# Antibody Fv variants against a LytR/AlgR family response regulator

Our target is a DNA-binding LytR/AlgR family response regulator from Aurantimonadaceae.

Here is its sequence: MKILIVEDEPIIAIDLEDIVLSQVGAAEVLVVDSLDAALSSLAGGIDFALLDIALGSAGETSLPIAQRLLRDRVPFCFVSSSLDNLPATFNAVPKVSKPFRPEQVAELLPVAA

And here is the starting Fv, with VH and VL each numbered sequentially: VH: QVQLQESGPGLVKPSETLSLTCTVSGFSLDIKVVHWVRQAPGKGLEWLGVISLSGLTGYNTPFTSRLTISVDTSKNQFSLKLSSVTAADTAVYYCARLLYLGNSHWGQGTLVTVSS VL: EIVLTQSPDFQSVTPKEKVTITCRASQSVSYRLHWYQQKPDQSPKLLIKHADKLESGIPSRFSGSGSGTDFTLTINSLEAEDAATYYCQQSQSLPYTFGQGTKLEIK

Backbone model:
């Protein structure tokens, strides 16, 4: 199972990686910190994603990745400090506010069948 | 169960490099992130840095020029190198899992003395 | 850097009494505040994680509370074996930081 983490703050990325691997021990985790790197990572296929919304510079967001994942029916959730301006197309997508308890993220991860 | 074990020389000369290894062992390897913490004799705990299996690192600010934390995935080993040591670097050094989903794990610590 | 200030630095206590140790953060750490116990010549031992979650295997006389900047560790009925130094630690931001410690001794 390949899980994408899109997060530009290193400590948060490390937190999320540890949570994913603790819950889905056989997961292949891919960590990227930019929109371009996230788009490139989709070429190999992914099974789930954890997306921060704001990436680095003002104006850059992960929303193009989120739209691509919705279109392709790949499950994902948002993990972000700002969820207020999220387009309505993402209303049904699970969301976790920063700062978060590990359990809040863990409960959203895919369950291995 | 899962164990972390620090190893390395107990005595290091001033200006040299302190090198430590943390070996992770146990029936199930669930430790994917390792922190390094030290404690000078009679003093409190000081966080040094962190590394993940994907190679992400974070360092405490005073150590960014002297500290390197690395992982060798083929050996399940985490390493710490601290260059240009002084007597102020004398401490017990711990490797630990500090992320709190599941159980915490600390090594027993290894004393490193910096002395000529 | 987030500074954690514990109070008191030292306390001499009678067995079976209630003990309270506080930790104040220089800025919000939300619930990412953890409590450790350390006995002489031993590794730190996690007691409470995420402000109020008791670690597996820790006696129920230990409890934690608080969020944001003000946190409390409580030992409801002190046992002799609880004589140790206690540290708070935050994981909200890098660098991770510890409080200066609170030493508890038995009268």
């Amino acid at each position: 199972m390949k899980i994408l983490i899109v997060e530009d703050e290193p400590i948060i990325a490390i937190d999320l990686e540890d949570i994913v691997l603790s819950q889905v021990g056989a997961a292949e985790v891919l960590v990227v910190d930019s929109l371009d790197a996230a788009l490139s990572s989709l070429a190999g296929g992914i099974d789930f994603a954890l997306l921060d919304i704001a990436l680095g510079s003002a104006g850059e967001t992960s929303l193009p990745i989120a739209q691509r994942l919705l279109r392709d029916r790949v499950p994902f959730c948002f993990v972000s400090s700002s969820l207020d301006n999220l387009p309505a197309t993402f209303n049904a997508v699970p969301k976790v506010s920063k700062p978060f308890r590990p359990e809040q993220v863990a409960e959203l991860l895919p369950v291995a069948a | 169960q899962v164990q972390l074990q620090e190893s390395g020389p107990g005595l290091v000369k001033p200006s040299e490099t302190l090198s430590l290894t943390c070996t992770v062992s146990g029936f199930s390897l669930d430790i994917k992130v390792v922190h390094w913490v030290r404690q000078a004799p009679g003093k409190g705990l000081e966080w040094l840095g962190v590394i993940s299996l994907s190679g992400l690192t974070g360092y405490n600010t005073p150590f960014t020029s002297r500290l390197t934390i690395s992982v060798d995935t083929s050996k399940n080993q985490f390493s710490l190198k601290l260059s240009s040591v002084t007597a102020a670097d004398t401490a017990v050094y711990y490797c630990a899992r500090l992320l709190y989903l599941g159980n915490s794990h600390w090594g027993q610590g290894t004393l490193v003395t910096v002395s000529s | 850097e987030i500074v954690l200030t514990q109070s008191p630095d030292f306390q001499s206590v009678t067995p079976k009494e209630k003990v309270t140790i506080t930790c104040r953060a220089s800025q919000s750490v939300s619930y990412r505040l953890h409590w450790y116990q350390q006995k002489p010549d031993q590794s730190p031992k996690l007691l409470i994680k995420h402000a109020d979650k008791l670690e597996s295997g820790i006696p129920s006389r230990f409890s934690g509370s608080g969020s944001g900047t003000d946190f409390t560790l409580t030992i409801n009925s002190l046992e002799a074996e609880d004589a140790a130094t206690y540290y708070c630690q935050q994981s909200q931001s890098l660098p991770y930081t510890f409080g200066q410690g609170t030493k508890l001794e038995i009268k």

Every structure and outcome we discuss is a computed prediction about the interface, and none has been checked by experiment.

## VL R32L and Q92A

We begin with two VL substitutions, R32L in CDR-L1 and Q92A in CDR-L3, and this design is inferior to the start by the score. Originally, VL Arg32 forms a salt bridge with target Asp15 and a hydrogen bond to the backbone of target Phe100, while VL Gln92 only grazes target Pro99. The variant cannot be placed reliably on the target, so we have no new contacts to inspect. Leucine can make neither of the arginine's polar interactions, which makes R32L the likelier cause, though the two changes are not separated. The start remains the current lead.

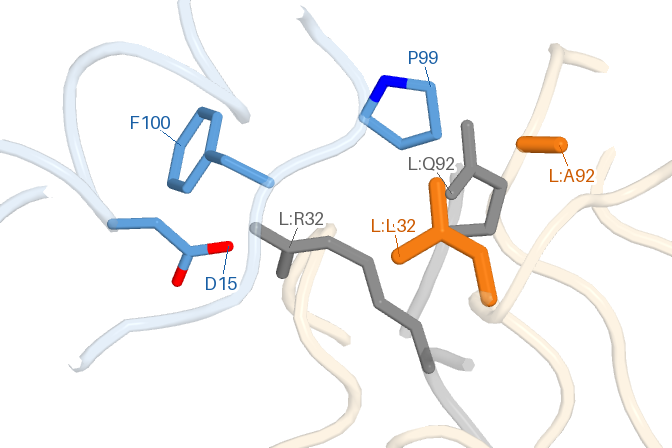
VL R32L and Q92A near target Asp15, Pro99 and Phe100, with old side chains in gray, new ones in orange and target residues in blue. These views use one predicted model apiece and draw its polar contacts as dashes; only those that persist from model to model count as bonds in the text.

## VL Y31F and K53E

Next come VL Y31F in CDR-L1 and VL K53E in CDR-L2, a pair predicted to be beneficial. VL Phe31 lies against target Pro99, Phe100 and Arg101, as the tyrosine does, but gives up the hydrogen bonds to their backbone. At VL position 53, a lysine uncomfortably close to target Arg101 becomes a glutamate that forms a salt bridge with it. Turning repulsion into attraction plausibly helps, even with the like charge of target Glu103 nearby, but this design alone cannot divide the credit. We carry both substitutions forward.

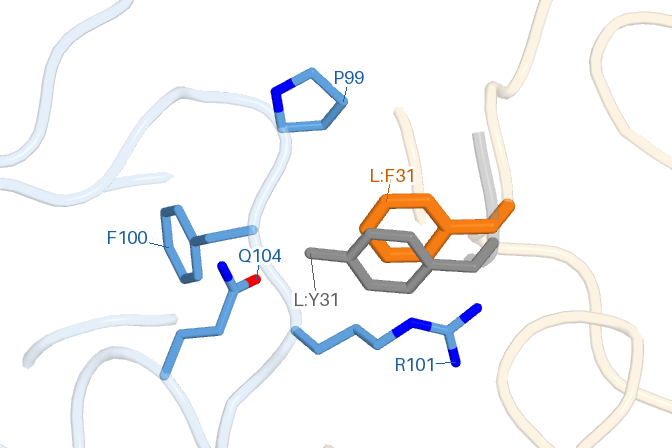
VL Y31F beside target Pro99, Phe100, Arg101 and Gln104.

## VH S54H and L101H

Now we move to VH, with S54H in CDR-H2 and L101H in CDR-H3. By the score, the result is far inferior to the current lead. In the lead, VH Ser54 hydrogen-bonds to target Glu17 through both backbone and side chain, and VH Leu101 rests against target Gln23, Pro102, Glu103 and Ala106. With the histidines, no trustworthy binding arrangement emerges. A polar ring may fit poorly at either site, but we cannot tell which, and we keep neither.

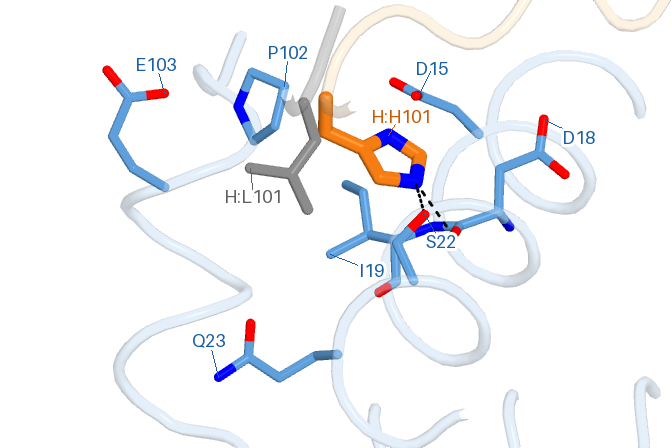
VH L101H among target residues including Ile19, Gln23, Pro102 and Glu103.

## VL L94F

The single substitution VL L94F, in CDR-L3, is superior by the score. Where the leucine reaches only target Ile11, the phenylalanine covers Pro10, Ile11 and Ile14. Elsewhere, VH Tyr100 gains contact with target Pro102. The target helix presents a nonpolar patch here, and a broad aromatic ring probably buries it more fully. This design becomes the current lead.

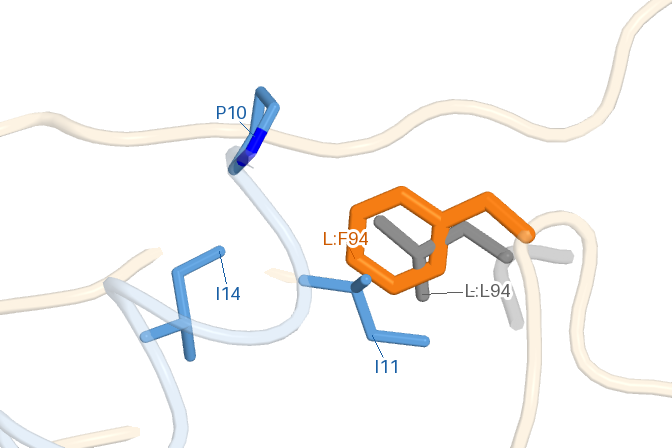
VL L94F with target Pro10, Ile11 and Ile14.

## VH S54A and L56M

Within CDR-H2, the combination of VH S54A and L56M is predicted to be deleterious. VH Ala54 retains the backbone hydrogen bond to target Glu17 and meets target Val31, but loses the side-chain bond. VH Met56 keeps the leucine's contact with target Ile14 while trading Ala13 for Pro10 and Val31. Perhaps alanine offers too little packing to repay the lost hydroxyl, or perhaps flexible methionine fits less well. Either is possible, and the current lead stays.

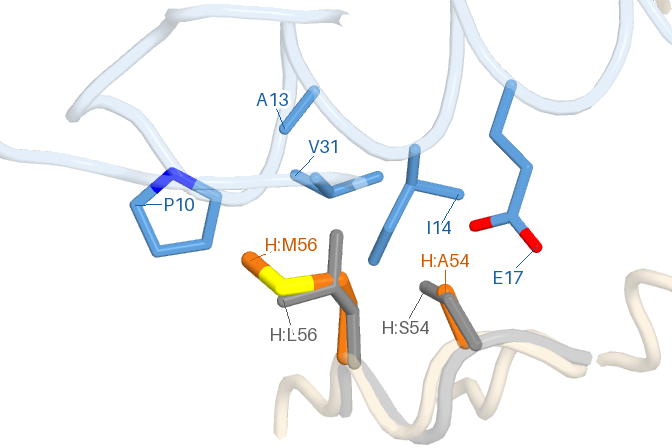
VH S54A and L56M alongside target Pro10, Ala13, Ile14, Glu17 and Val31.

## VH K32H and VL Q92W

Here each chain changes, with VH K32H in CDR-H1 and VL Q92W in CDR-L3, and the design is superior by the score. VH His32 sits against target Leu21, just as the lysine does. VL Gln92 hardly reaches target Ile11, whereas the tryptophan settles onto target Pro99. Meanwhile, VH Tyr100 and VL Ser30 ease away from target Pro102 and Pro99, respectively. Aromatic rings often pair well with proline, so the tryptophan is an attractive explanation, though the histidine may contribute too. Both enter the current lead.

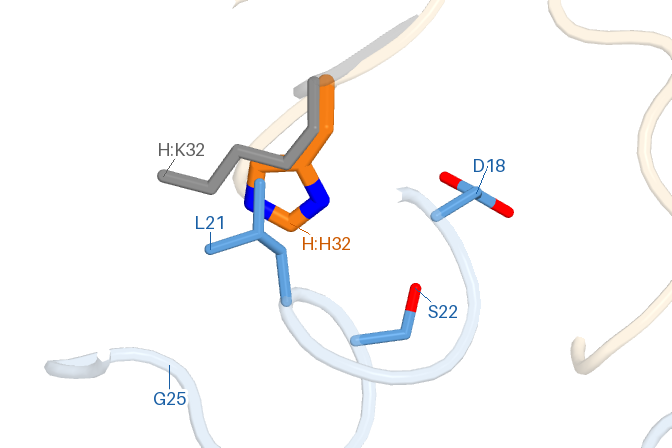
VH K32H near target Asp18, Leu21, Ser22 and Gly25.

## VH S54Y and VL S30F

We now add two aromatic rings, VH S54Y and, in CDR-L1, VL S30F. Together they are predicted to be deleterious. VH Tyr54 loses the serine's side-chain bond to target Glu17 but keeps the backbone one, lies against target Glu17, Leu21 and Val29, and hydrogen-bonds to the backbone of Val29. VL Phe30 turns a marginal contact with target Pro99 into real packing. These richer contacts do not explain the decline, and neither substitution is retained.

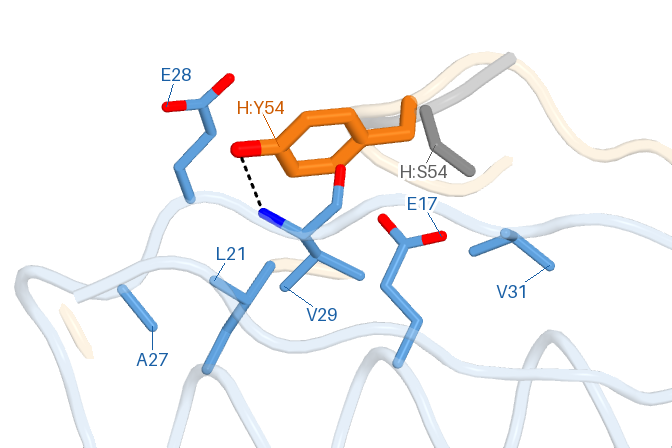
VH S54Y with target residues including Glu17, Leu21, Val29 and Val31.

## VH S54T

On its own, VH S54T is predicted to be neutral. Threonine preserves the serine's backbone and side-chain hydrogen bonds to target Glu17 and adds some packing against that residue. The hydroxyl apparently does the same job, with little gained from the extra methyl group. We stay with serine.

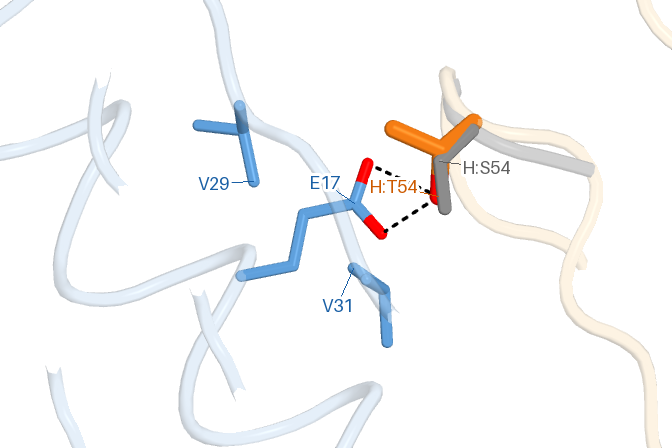
VH S54T beside target Glu17, Val29 and Val31.

## VH Y100N

In CDR-H3, VH Y100N leaves the design about level with the current lead by the score. The tyrosine only skims target Pro102 and Glu103, and the asparagine is similarly distant from target Asp18 and Pro102. Since neither engages firmly, there is probably little to lose by removing the ring. The lead keeps its tyrosine.

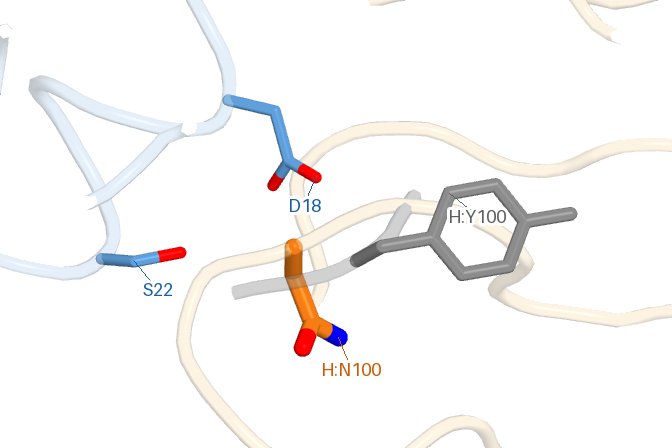
VH Y100N with target Asp18 and Ser22.

## VH L101M

One residue along, VH L101M is predicted to be neutral. The leucine contacts target Ile19, Pro102, Glu103 and Ala106. Methionine holds on to Ile19 and Pro102 and exchanges the others for Gln23. One hydrophobic side chain seems able to stand in for another between these target helices, and the current lead is unchanged.

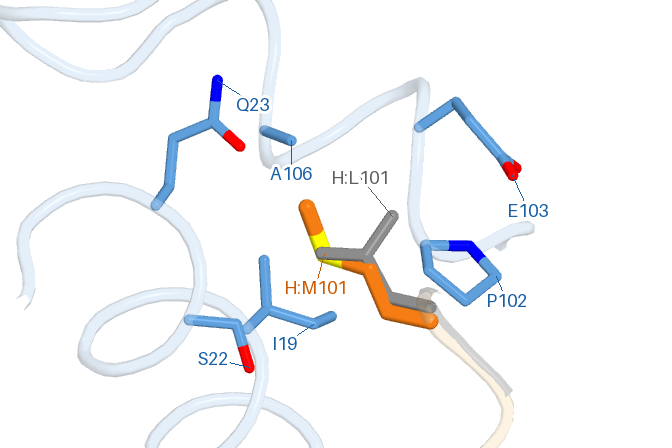
VH L101M among target Ile19, Ser22, Gln23, Pro102, Glu103 and Ala106.

## VH S54L

Back in CDR-H2, a design with VH S54L is roughly equal to the current lead by the score. Leucine keeps the backbone hydrogen bond to target Glu17 and replaces the side-chain bond with packing against target Glu17, Val29 and Val31. VH Tyr100 also picks up target Asp15. So the hydroxyl at this position is dispensable in the model, perhaps because nonpolar contact can compensate for it. Serine remains in the lead.

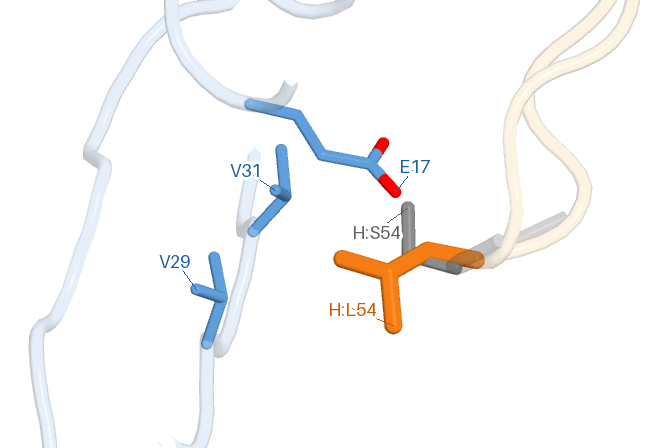
VH S54L near target Glu17, Val29 and Val31.

## VL F31Y

Restoring the starting tyrosine with VL F31Y is predicted to be deleterious. Both rings lie against target Pro99, Phe100 and Arg101, and the tyrosine also hydrogen-bonds to the backbone of that stretch. Why would added bonds fail to help? One possibility is that burying the hydroxyl costs more in lost hydration than the bonds return. Whatever the reason, this comparison isolates a preference for phenylalanine, which we keep.

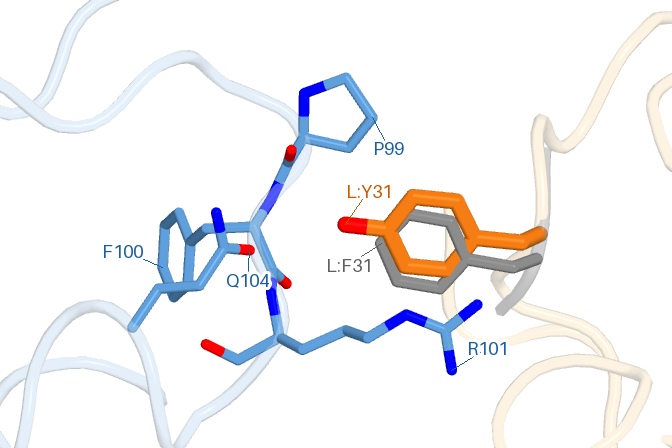
VL F31Y beside target Pro99, Phe100, Arg101 and Gln104.

## VL F31Y and F94L

Combining VL F31Y with VL F94L gives a design far inferior to the current lead by the score. VL Tyr31 contacts target Phe100 and Arg101 and bonds to their backbone, but no longer covers Pro99. VL Leu94 retains target Ile11 and lets go of Pro10 and Ile14. The backbone hydrogen bond from VH Leu53 to target Glu17 disappears as well. The drop is larger than for F31Y alone, supporting the idea that the ring at VL position 94 matters in its own right. Both phenylalanines stay.

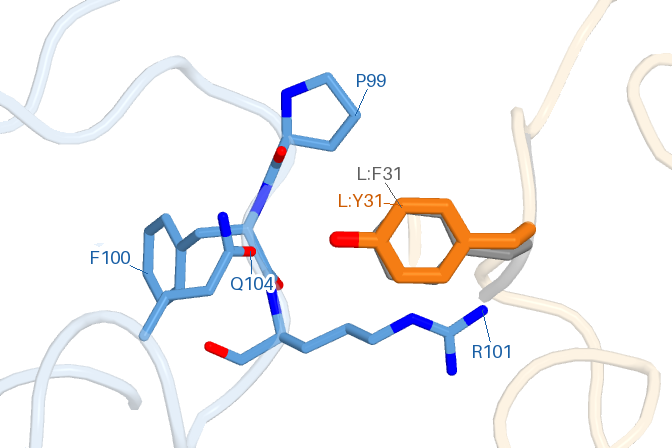
VL F31Y, from the design that also carries F94L, with target Pro99, Phe100, Arg101 and Gln104.

## VH D30S

In CDR-H1, the substitution VH D30S is predicted to be neutral. Neither aspartate nor serine makes a persistent contact with the target, which probably explains why removing the charge matters so little. We do not carry it forward.

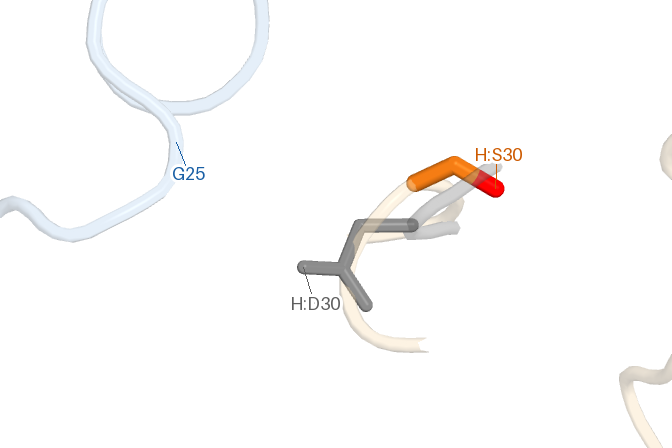
VH D30S and target Gly25.

## VH L53V and L101F

Pairing VH L53V in CDR-H2 with VH L101F in CDR-H3 produces a design comparable to the current lead by the score. VH Val53 lacks the leucine's backbone hydrogen bond to target Glu17 and only brushes Glu17 and Leu21. VH Phe101 keeps target Pro102, Glu103 and Ala106 while swapping Ile19 for Ser22 and Gln23. Both changes may be harmless, or a loss may offset a gain. The current lead stands.

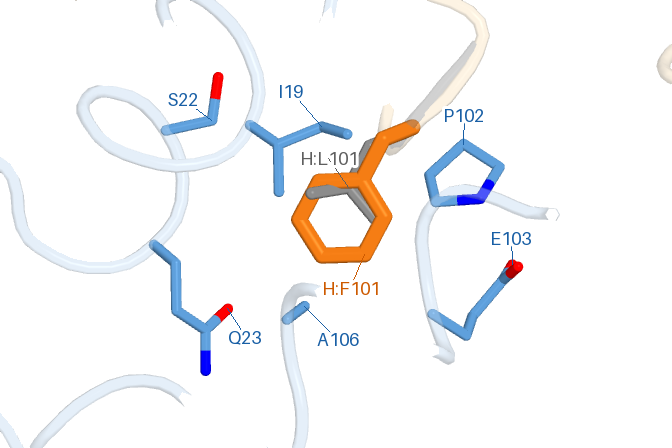
VH L101F among target Ile19, Ser22, Gln23, Pro102, Glu103 and Ala106.

## VH K32H with VL Y31F, K53E, Q92W and L94F

The best design in the series carries these five substitutions. It is far superior to the start by the score, and its interface is modelled with confidence.

Its sequence is: VH: QVQLQESGPGLVKPSETLSLTCTVSGFSLDIHVVHWVRQAPGKGLEWLGVISLSGLTGYNTPFTSRLTISVDTSKNQFSLKLSSVTAADTAVYYCARLLYLGNSHWGQGTLVTVSS VL: EIVLTQSPDFQSVTPKEKVTITCRASQSVSFRLHWYQQKPDQSPKLLIKHADELESGIPSRFSGSGSGTDFTLTINSLEAEDAATYYCQQSWSFPYTFGQGTKLEIK

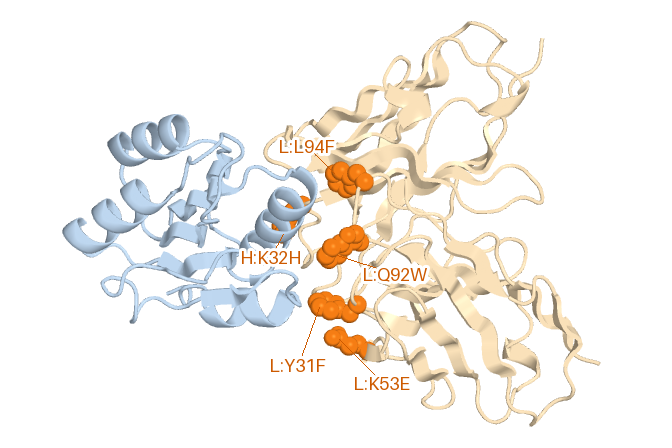
The whole final complex, with the target in pale blue, the binder in pale orange and side chains that differ from the start as orange spheres.

So what does this target want from a binder? The predictions favor aromatic cover for two patches. VL Phe94 spans target Pro10, Ile11 and Ile14, with VL Tyr96 and VH Val33, Val50 and Leu56 along the same helix. VL Phe31 lies on the target loop from Pro99 to Arg101. Each phenylalanine is supported by a single-substitution comparison, whereas VL Trp92 on target Pro99 and VH His32 on target Leu21 are supported only as a pair.

Around these patches, the favored design matches the target's polar groups. VL Arg32 meets target Asp15, VH Arg97 meets target Asp18, and VL Asp52 and Glu53 meet target Arg101, while VH residues 52 to 54 hydrogen-bond to target Glu17. There is room for serine, threonine or leucine at VH position 54, for leucine or methionine at VH position 101, and for some variation at VH positions 30 and 100.

The predictions argue against tyrosine at VL position 31 and leucine at VL position 94. Less certainly, because the evidence comes from paired changes, they discourage removing VL Arg32, placing a positive charge beside target Arg101, putting histidines at VH positions 54 and 101, and combining VH Ala54 with Met56 or VH Tyr54 with VL Phe30. Extra contacts or hydrogen bonds alone do not ensure stronger predicted binding.